# Reworking a minibinder for a DUF1798 protein

The target is a DUF1798 domain-containing protein from Alkalihalobacillus. Its site combines the faces of several helices with nearby loops, and the binder is an 87-residue minibinder.

Target sequence: MTEEQLQQLRDVNKALRDKNEFAHDFFVHKARQEGYEPDFFGKVKPFTDEVTELTALWERLVESFVREYKPNQLYANQITQTVDNFETVAIKSFYGNTSLKRQLETFKSIKYVLSQVDEALNNLTN

Starting binder: MEEEIIELLEKLMEYASEIVNDDEDEDFGKIFEEVYEEYNEDGLEIIAKLIEKAKKASGKERKKLLQAILAIAFLIIVRLRRMLRRQ

Folding the sequences together gives this model.
């Protein structure tokens, strides 16, 4: 991977951390509030479109990173699982009747993998 | 095939958002039946059941069912598009 590709990975990983934090906060503090009405075209679709564009780039970059550097505690199956989790979270976080426990576990799982990517990038010694 | 499913689900989503106060539900139901008969996917079966309930519902219950249809259809579209990018 080039230095440019490594910087792209840092940037998209941070953007996805911000998206996961937004989804978490919106789910807990907005979507679950009494009287909240889902807004598919105004909120769900625009947010999910942004997330899926970011995860597509992230997936390509992280797969290359893991293949080349073989970082500790970051594995190929976690990459695929994180993309699946983001697709679900991006949509379901806007629907307050979604299971609270499952959503919180999913936000945490995403956060863990994104933290491992950041840590692995910070530990590079060129 | 995946592209045909995506196009049909996008059309279904458009109709679901527009039909809250409309008496003409025939078109989206028929379109969906054709996809379900041809592809017979589990996600499409869930949507089929929600459409049946939405046809009989009104007011807030109908809006909730249409929101659920939108969410599930969109998740299927998102996943199918990912599969197409990976060809």
């Amino acid at each position: 991977m080039t230095e440019e590709q490594l910087q792209q990975l840092r940037d998209v990983n941070k953007a996805l951390r911000d998206k996961n934090e937004f989804a978490h906060d919106f789910f807990v503090h907005k979507a679950r509030q009494e009287g909240y009405e889902p807004d598919f075209f105004g909120k769900v679709k625009p947010f999910t479109d942004e997330v899926t564009e970011l995860t597509a780039l992230w997936e390509r970059l992280v797969e290359s990173f893991v293949r080349e550097y073989k970082p500790n505690q970051l594995y190929a199956n976690q990459i695929t699982q994180t993309v699946d989790n983001f697709e679900t979270v991006a949509i379901k976080s806007f629907y307050g009747n979604t299971s609270l426990k499952r959503q919180l576990e999913t936000f945490k799982s995403i956060k863990y993998v994104l933290s491992q990517v950041d840590e692995a990038l910070n530990n590079l010694t060129n | 095939m995946e592209e045909e499913i995506i196009e049909l689900l996008e059309k279904l989503m458009e109709y679901a958002s527009e039909i809250v106060n409309d008496d003409e539900d025939e078109d989206f139901g028929k379109i969906f039946e054709e996809v379900y008969e041809e592809y017979n996917e589990d996600g499409l079966e869930i949507i089929a059941k929600l459409i049946e309930k939405a046809k009989k519902a009104s007011g807030k219950e109908r809006k909730k069912l249409l929101q659920a249809i939108l969410a599930i259809a969109f998740l299927i579209i998102v996943r199918l598009r990912r599969m197409l990018r990976r060809q």

The target's loops contribute E37, P38 and the aromatic F40, F41 and Y95. Its helices add K45, T48, T52, I91 and K92, along with the acidic E59, D84 and E87. The starting binder meets this surface mainly through helix 4, while M13 and S17 of helix 1 rest against the target's F40 and F41, respectively.

All structures and outcomes here are model predictions, not experimental results. At each step, a script makes substitutions in the current lead, the best design so far.

## Step 1: L70E and A71R

Making L70E and A71R in helix 4 is expected to reduce affinity sharply. In the starting binder, L70 lies against the target's F40 and F41, and A71 against Y95. Both substitutions bring charge to an aromatic surface, and arginine needs far more room than alanine. Either could be costly, but the variant has no reliable pose to inspect. The starting binder remains the current lead.

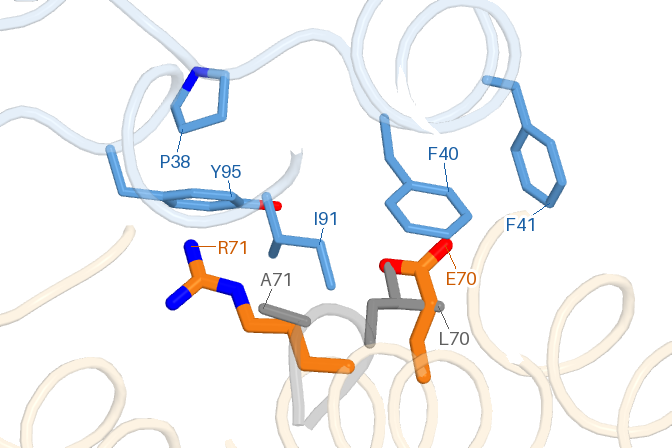
A71R and L70E near the target's F40, F41 and Y95, with old side chains in gray, new ones in orange and target residues in blue. Here and below, any dashes link polar atoms that lie close in one sampled model; the description keeps to bonds found in a majority of the models.

## Step 2: F74N and R82W

With F74N and R82W, further along the same helix, predicted affinity decreases steeply. The binder's F74 normally nestles among the target's F40, K45, T48 and I91, while R82 forms salt bridges with D84 and E87. Asparagine offers little nonpolar surface and tryptophan has no positive charge, so both interactions probably suffer, although the new complex is uncertain.

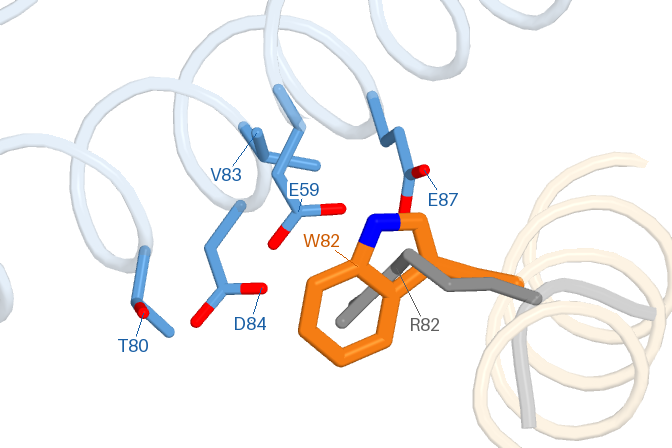
R82W beside the target's E59, V83, D84 and E87.

## Step 3: F74E and R85L

F74E and R85L together bring a large decrease in predicted affinity. The binder's R85, also in helix 4, only grazes the target's A56, so it has little direct contact to lose. Glutamate at 74 would put a charge beside the target's F40 and I91, where shedding water is likely to be expensive. That is a plausible cause, but no dependable pose confirms it.

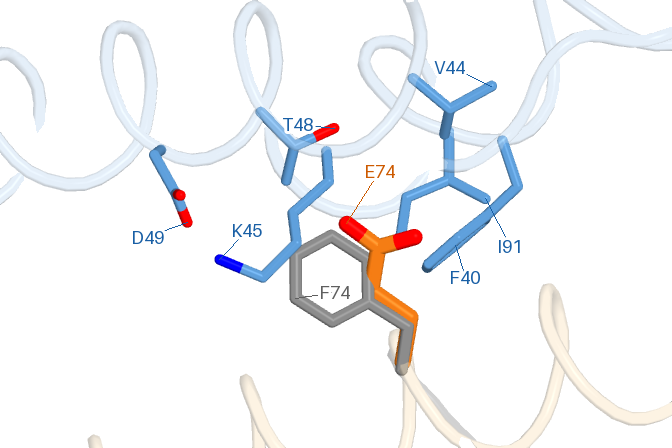
F74E laid onto the earlier design's pose, among the target's F40, K45, T48, D49 and I91.

## Step 4: Q67F and R79K

The helix 4 substitutions Q67F and R79K are expected to reduce affinity. In the current lead, Q67 touches the target's P38 and F40 and hydrogen-bonds to Y95, while R79 pairs with E87 and hydrogen-bonds to T88. Phenylalanine cannot make glutamine's hydrogen bond, and lysine keeps arginine's charge with less reach. Where either new side chain settles is unclear.

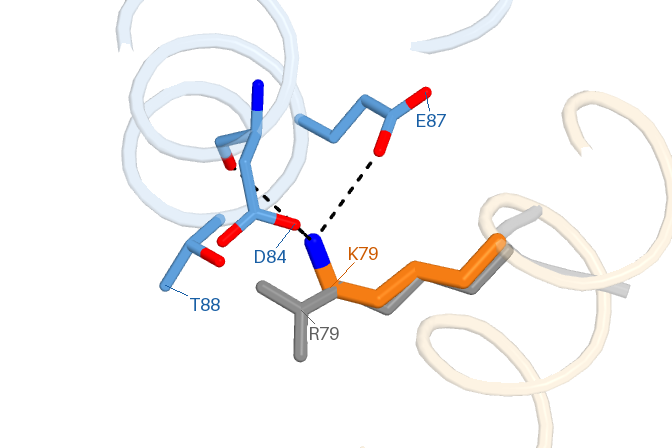
R79K with the target's D84, E87 and T88.

## Step 5: Q67D and V78Y

Predicted affinity falls sharply with Q67D and V78Y. The binder's V78 fits against the target's T52 and E87, where a much larger tyrosine may crowd the helices. Aspartate at 67 is shorter than glutamine and may fail to reach the target's Y95. The variant cannot be placed with confidence, so both explanations are tentative.

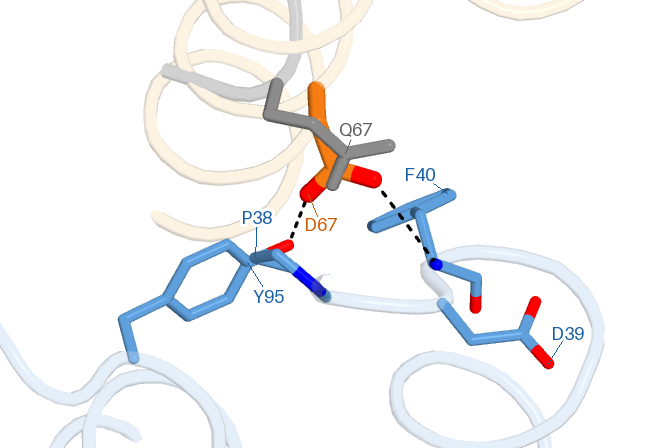
Q67D next to the target's P38, D39, F40 and Y95.

## Step 6: F74H and R82Q

Combining F74H with R82Q decreases predicted affinity. H74 still contacts the target's F40 and I91 and makes a hydrogen bond to T48, but loses phenylalanine's packing against K45. Q82 only brushes V83, D84 and E87, and arginine's salt bridges are gone.

Elsewhere, the binder's R86 gains a salt bridge to the target's D84, while Q67 loses its bond to Y95 and L75 its contact with E87. The new polar interactions apparently do not repay these losses.

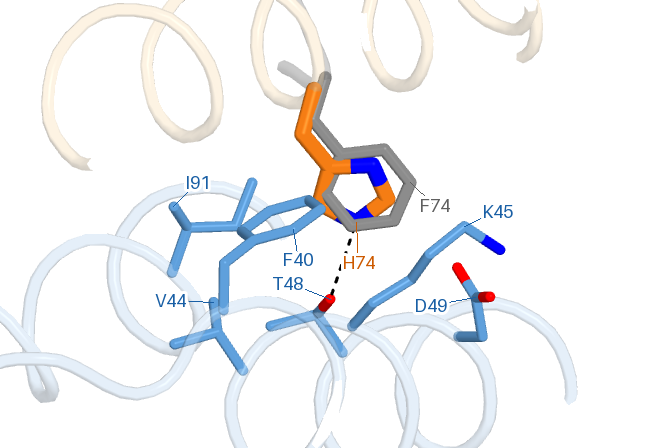
F74H among the target's F40, K45, T48 and I91.

## Step 7: L70F and V78M

L70F with V78M is expected to reduce affinity. Both substitutions stay hydrophobic but add bulk, one where leucine meets the target's F40 and F41, the other where valine meets T52 and E87. No trustworthy pose emerges, though the result suggests that shape matters at one or both positions.

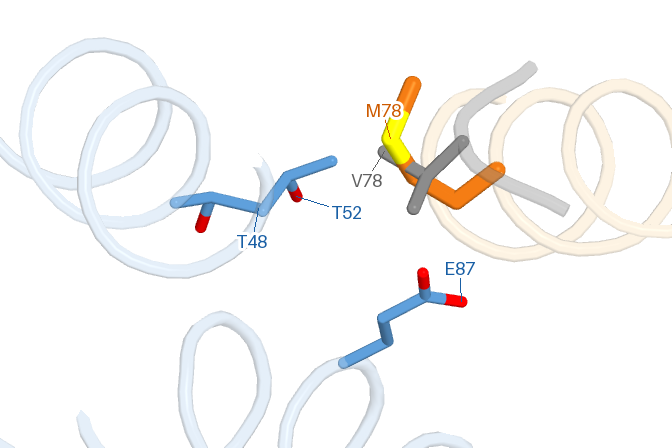
V78M facing the target's T48, T52 and E87.

## Step 8: Q67N and R79V

After Q67N and R79V, predicted affinity decreases. Asparagine keeps the amide that Q67 offers the target's Y95, but on a shorter arm. Valine can reproduce neither R79's salt bridge to E87 nor its hydrogen bond to T88. With the binding geometry unresolved, the loss cannot be assigned to either substitution.

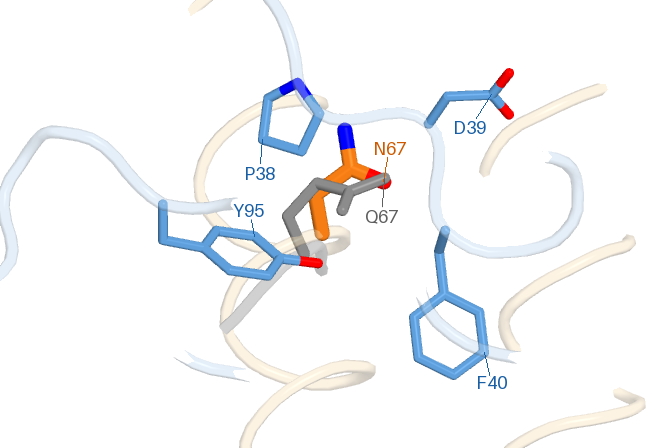
Q67N alongside the target's P38, F40 and Y95.

## Step 9: L75F and R82H

Introducing L75F and R82H lowers predicted affinity. The binder's L75 sits against the target's E87 and I91, where a rigid ring may fit less well. Histidine at 82 is short and mostly neutral, making it an unlikely substitute for arginine's salt bridges to D84 and E87. The variant's own contacts are too uncertain to read.

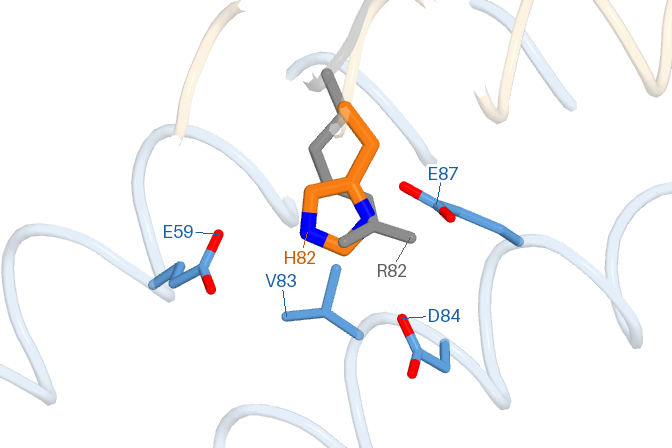
R82H near the target's E59, V83, D84 and E87.

## Step 10: L75Y and R82P

L75Y and R82P are expected to reduce affinity greatly, and the variant finds no convincing pose. Proline removes the charge that R82 presents to the target's D84 and E87. It also lacks a backbone amide hydrogen and may distort helix 4, while tyrosine at 75 adds bulk beside the target's I91.

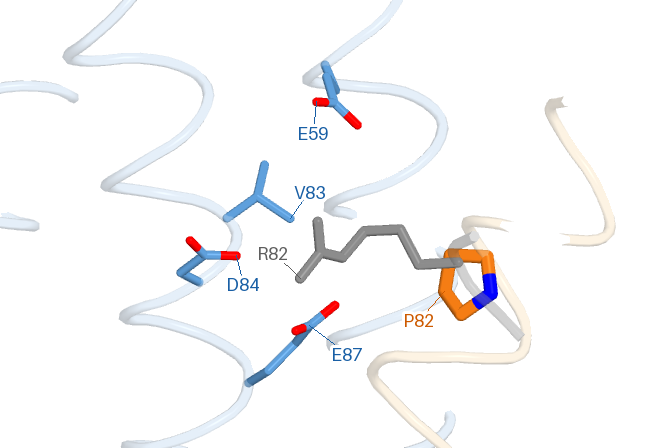
R82P laid onto the earlier design's pose, with the target's E59, V83, D84 and E87.

## Step 11: Q67N and L70F

Predicted affinity decreases when Q67N is paired with L70F. The original side chains sit a helical turn apart and both touch the target's F40. Shortening one while enlarging the other may spoil the fit to that loop, though there is no reliable structure to check. The starting binder is still the current lead.

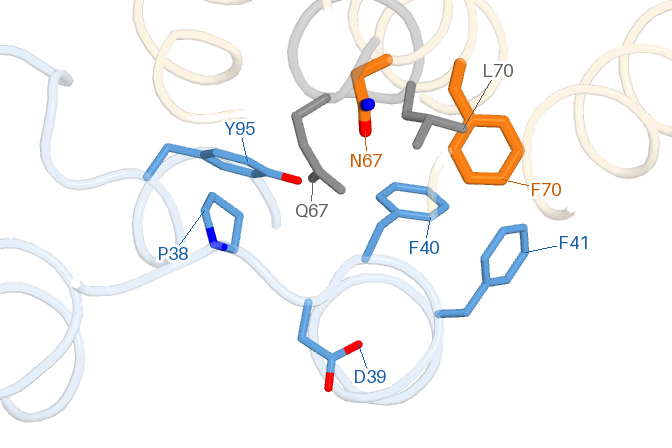
Q67N and L70F by the target's P38, F40, F41 and Y95.

## Step 12: Q67H and R79K

Together, Q67H and R79K are expected to enhance affinity. H67 gives up glutamine's contacts with the target's F40 and Y95, keeps P38, and both packs against and hydrogen-bonds to E37. K79 retains the links to E87 and T88 and adds a salt bridge to D84 and a hydrogen bond to its backbone.

Other binder residues adjust. K63 gains a salt bridge to the target's E37, R82 trades D84 for E59, and R86 settles against E59, while L70 loses F41 and L75 loses E87. This variant differs from step 4's only at position 67, so histidine is favored over phenylalanine there, plausibly because it can bond to E37. Both substitutions enter the current lead.

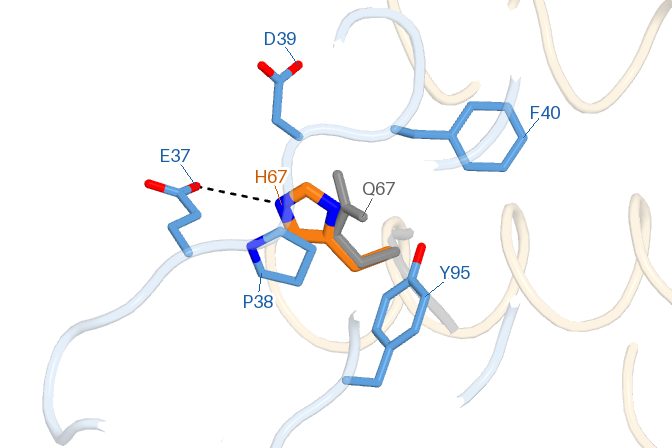
Q67H with the target's E37, P38, F40 and Y95.

## Step 13: R82M and R86S

A steep drop in predicted affinity follows R82M and R86S. In the current lead, both arginines form salt bridges with the target's E59, and R86 also reaches E63. Methionine and serine leave this end of helix 4 with much less positive charge facing an acidic surface, which probably explains why no clear binding arrangement appears.

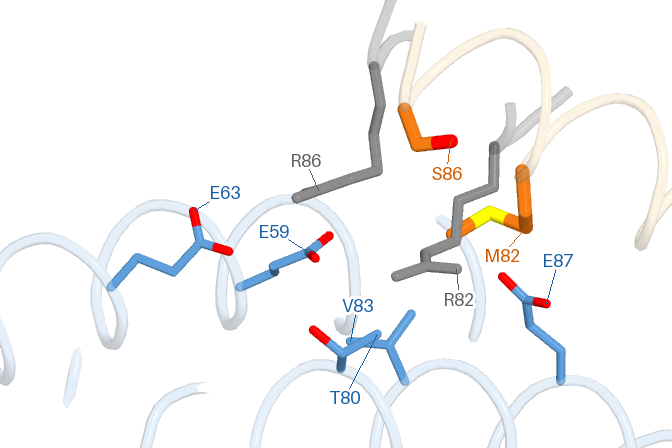
R82M and R86S opposite the target's E59, E63, V83 and E87.

## Step 14: H67M and F74T

H67M with F74T is expected to reduce affinity substantially. Methionine is poorly suited to replace histidine's hydrogen bond to the target's E37. Threonine is small and partly polar, so it would probably leave space where F74 meets F40, K45, T48 and I91. These inferences rest on the current lead, since the variant's placement is unreliable.

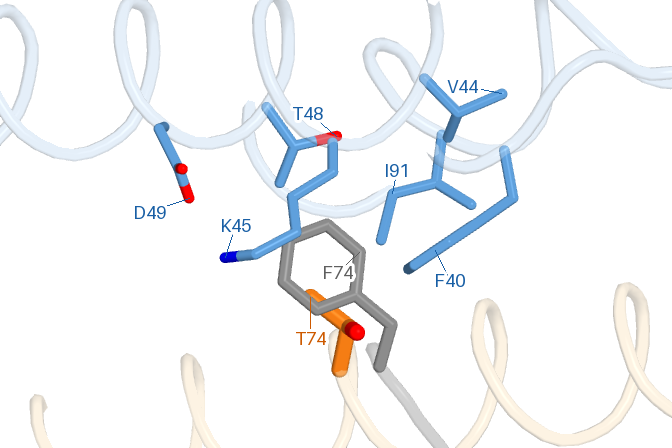
F74T amid the target's F40, K45, T48 and I91.

## Step 15: F74V and R86Y

With F74V and R86Y, predicted affinity decreases sharply and the pose is uncertain. Valine is hydrophobic, but it may be too short to span the target's F40, T48 and I91, and branching next to the backbone is less favorable in a helix. Tyrosine at 86 also removes the charge that pairs with the target's E59 and E63.

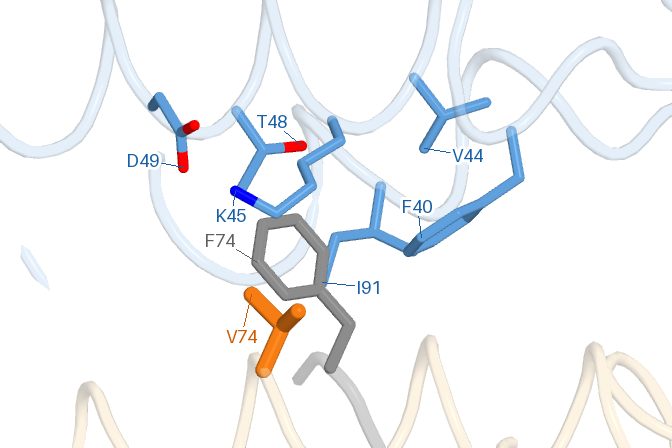
F74V near the target's F40, V44, T48 and I91.

## Step 16: H67W and K79R

H67W and K79R cause a large fall in predicted affinity. Position 79 returns to its starting arginine, which lacked lysine's bonds to the target's D84. Tryptophan may be too bulky for histidine's place beside E37 and P38, though no firm pose shows this. The current lead keeps H67 and K79.

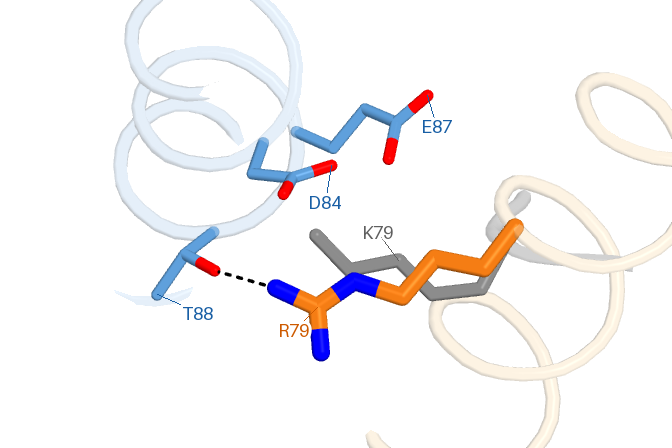
K79R beside the target's D84, E87 and T88.

## Step 17: F74L and K79N

With F74L and K79N, predicted affinity increases. L74 loses contact with the target's K45 but keeps F40, T48 and I91, so an aromatic ring is not required. Leucine seems to offer a mix of reach and hydrophobicity that the earlier replacements lacked.

N79 makes no lasting contact with the target. Meanwhile, the binder's R82 leaves E59 and V83 to form salt bridges with D84 and E87, lysine's former partners, and R86 loses its packing against E59. That handover may offset the loss of lysine, but the contacts do not fully explain the gain or say which substitution drives it. Both are carried forward.

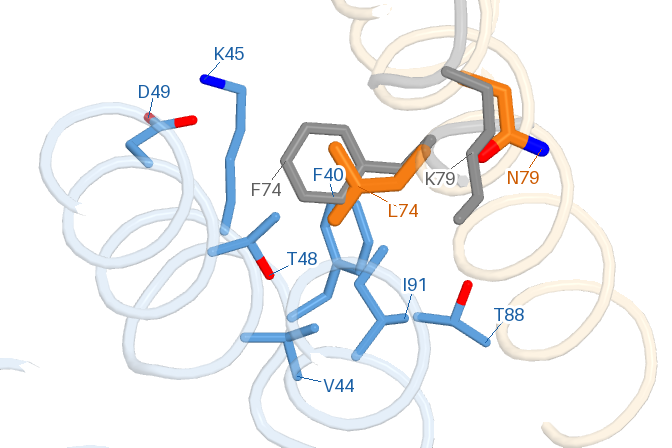
F74L and K79N with the target's F40, T48, T88 and I91.

## Step 18: L70Q and A71G

L70Q and A71G leave predicted affinity essentially unchanged. Q70 rests against the target's F40 as leucine does, suggesting that a neutral polar side chain can serve here. G71 only skims F40, I91 and Y95, whereas alanine packs against Y95, and the binder's V78 loses contact with T52. These losses seem either cheap or compensated, and the current lead stays as it is.

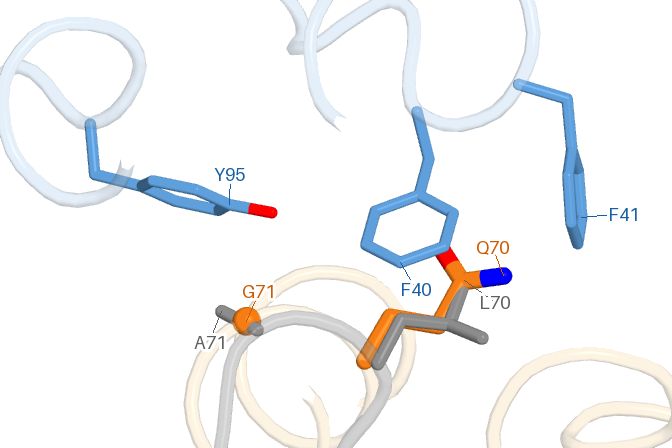
L70Q and A71G next to the target's F40, F41 and Y95.

## Step 19: L70Q and L75E

Pairing L70Q with L75E is expected to enhance affinity. Q70 again keeps the contact with the target's F40. At 75, leucine's packing against T88 and I91 gives way to a salt bridge between glutamate and the target's K92. Given step 18, this charge pair is the likelier source of the gain, although neither substitution is tested alone. The variant becomes the current lead.

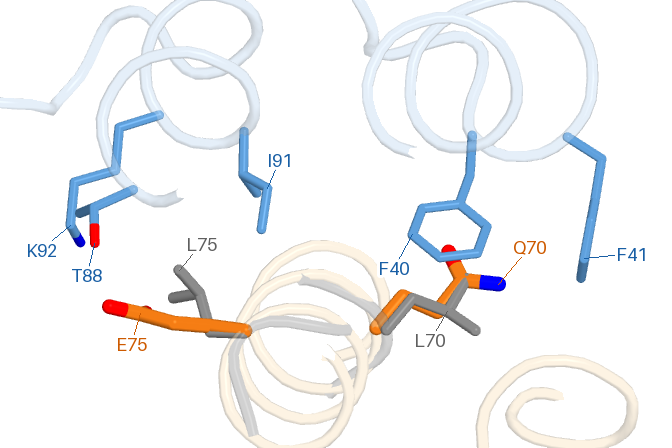
L75E and L70Q with the target's F40, T88, I91 and K92.

## The final design: Q67H, L70Q, F74L, L75E and R79N

The design from step 19 is the best overall, with a confidently modelled interface and much higher predicted affinity than the starting binder. All its substitutions lie in helix 4.

Final binder: MEEEIIELLEKLMEYASEIVNDDEDEDFGKIFEEVYEEYNEDGLEIIAKLIEKAKKASGKERKKLLHAIQAIALEIIVNLRRMLRRQ

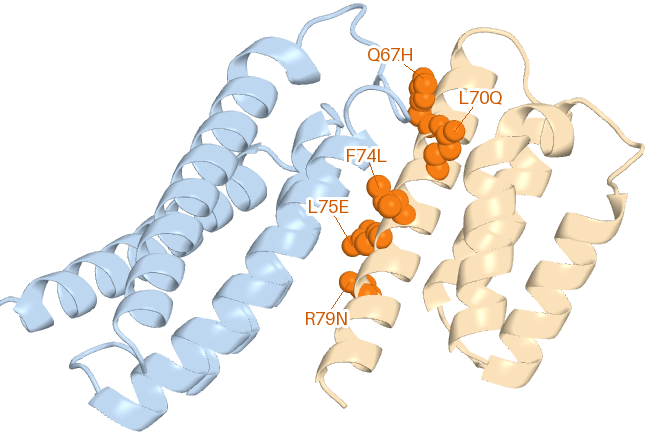
The whole final complex, with the target in pale blue, the binder in pale orange and side chains that differ from the start as orange spheres.

## What this target wants from a binder

The predictions favor a helix with a nonpolar middle and well-matched charges around it, though paired substitutions make single-position preferences provisional. In the middle, leucine or phenylalanine at binder position 74 covers the target's F40, T48 and I91. Compact side chains suit 71 and 78, with alanine against Y95 and valine against T52 and E87. The binder's M13 and a leucine or glutamine at 70 add packing on F40.

Toward the target's E37 and P38, the predictions favor lysine at 63 and histidine at 67, while glutamate at 75 complements the target's K92. At the other end they favor arginines: R82 pairs with the target's D84 and E87, R85 with E87, and R86 with E59 and D84. With these in place, position 79 needs no charge.

The choices to avoid are those found only in variants with lower predicted affinity: replacing R82 or R86, putting polar or short branched residues at 74, adding charge at 70 or 71, placing aromatic rings at 70 or 75, enlarging 78, and using phenylalanine, tryptophan, methionine, aspartate or asparagine at 67.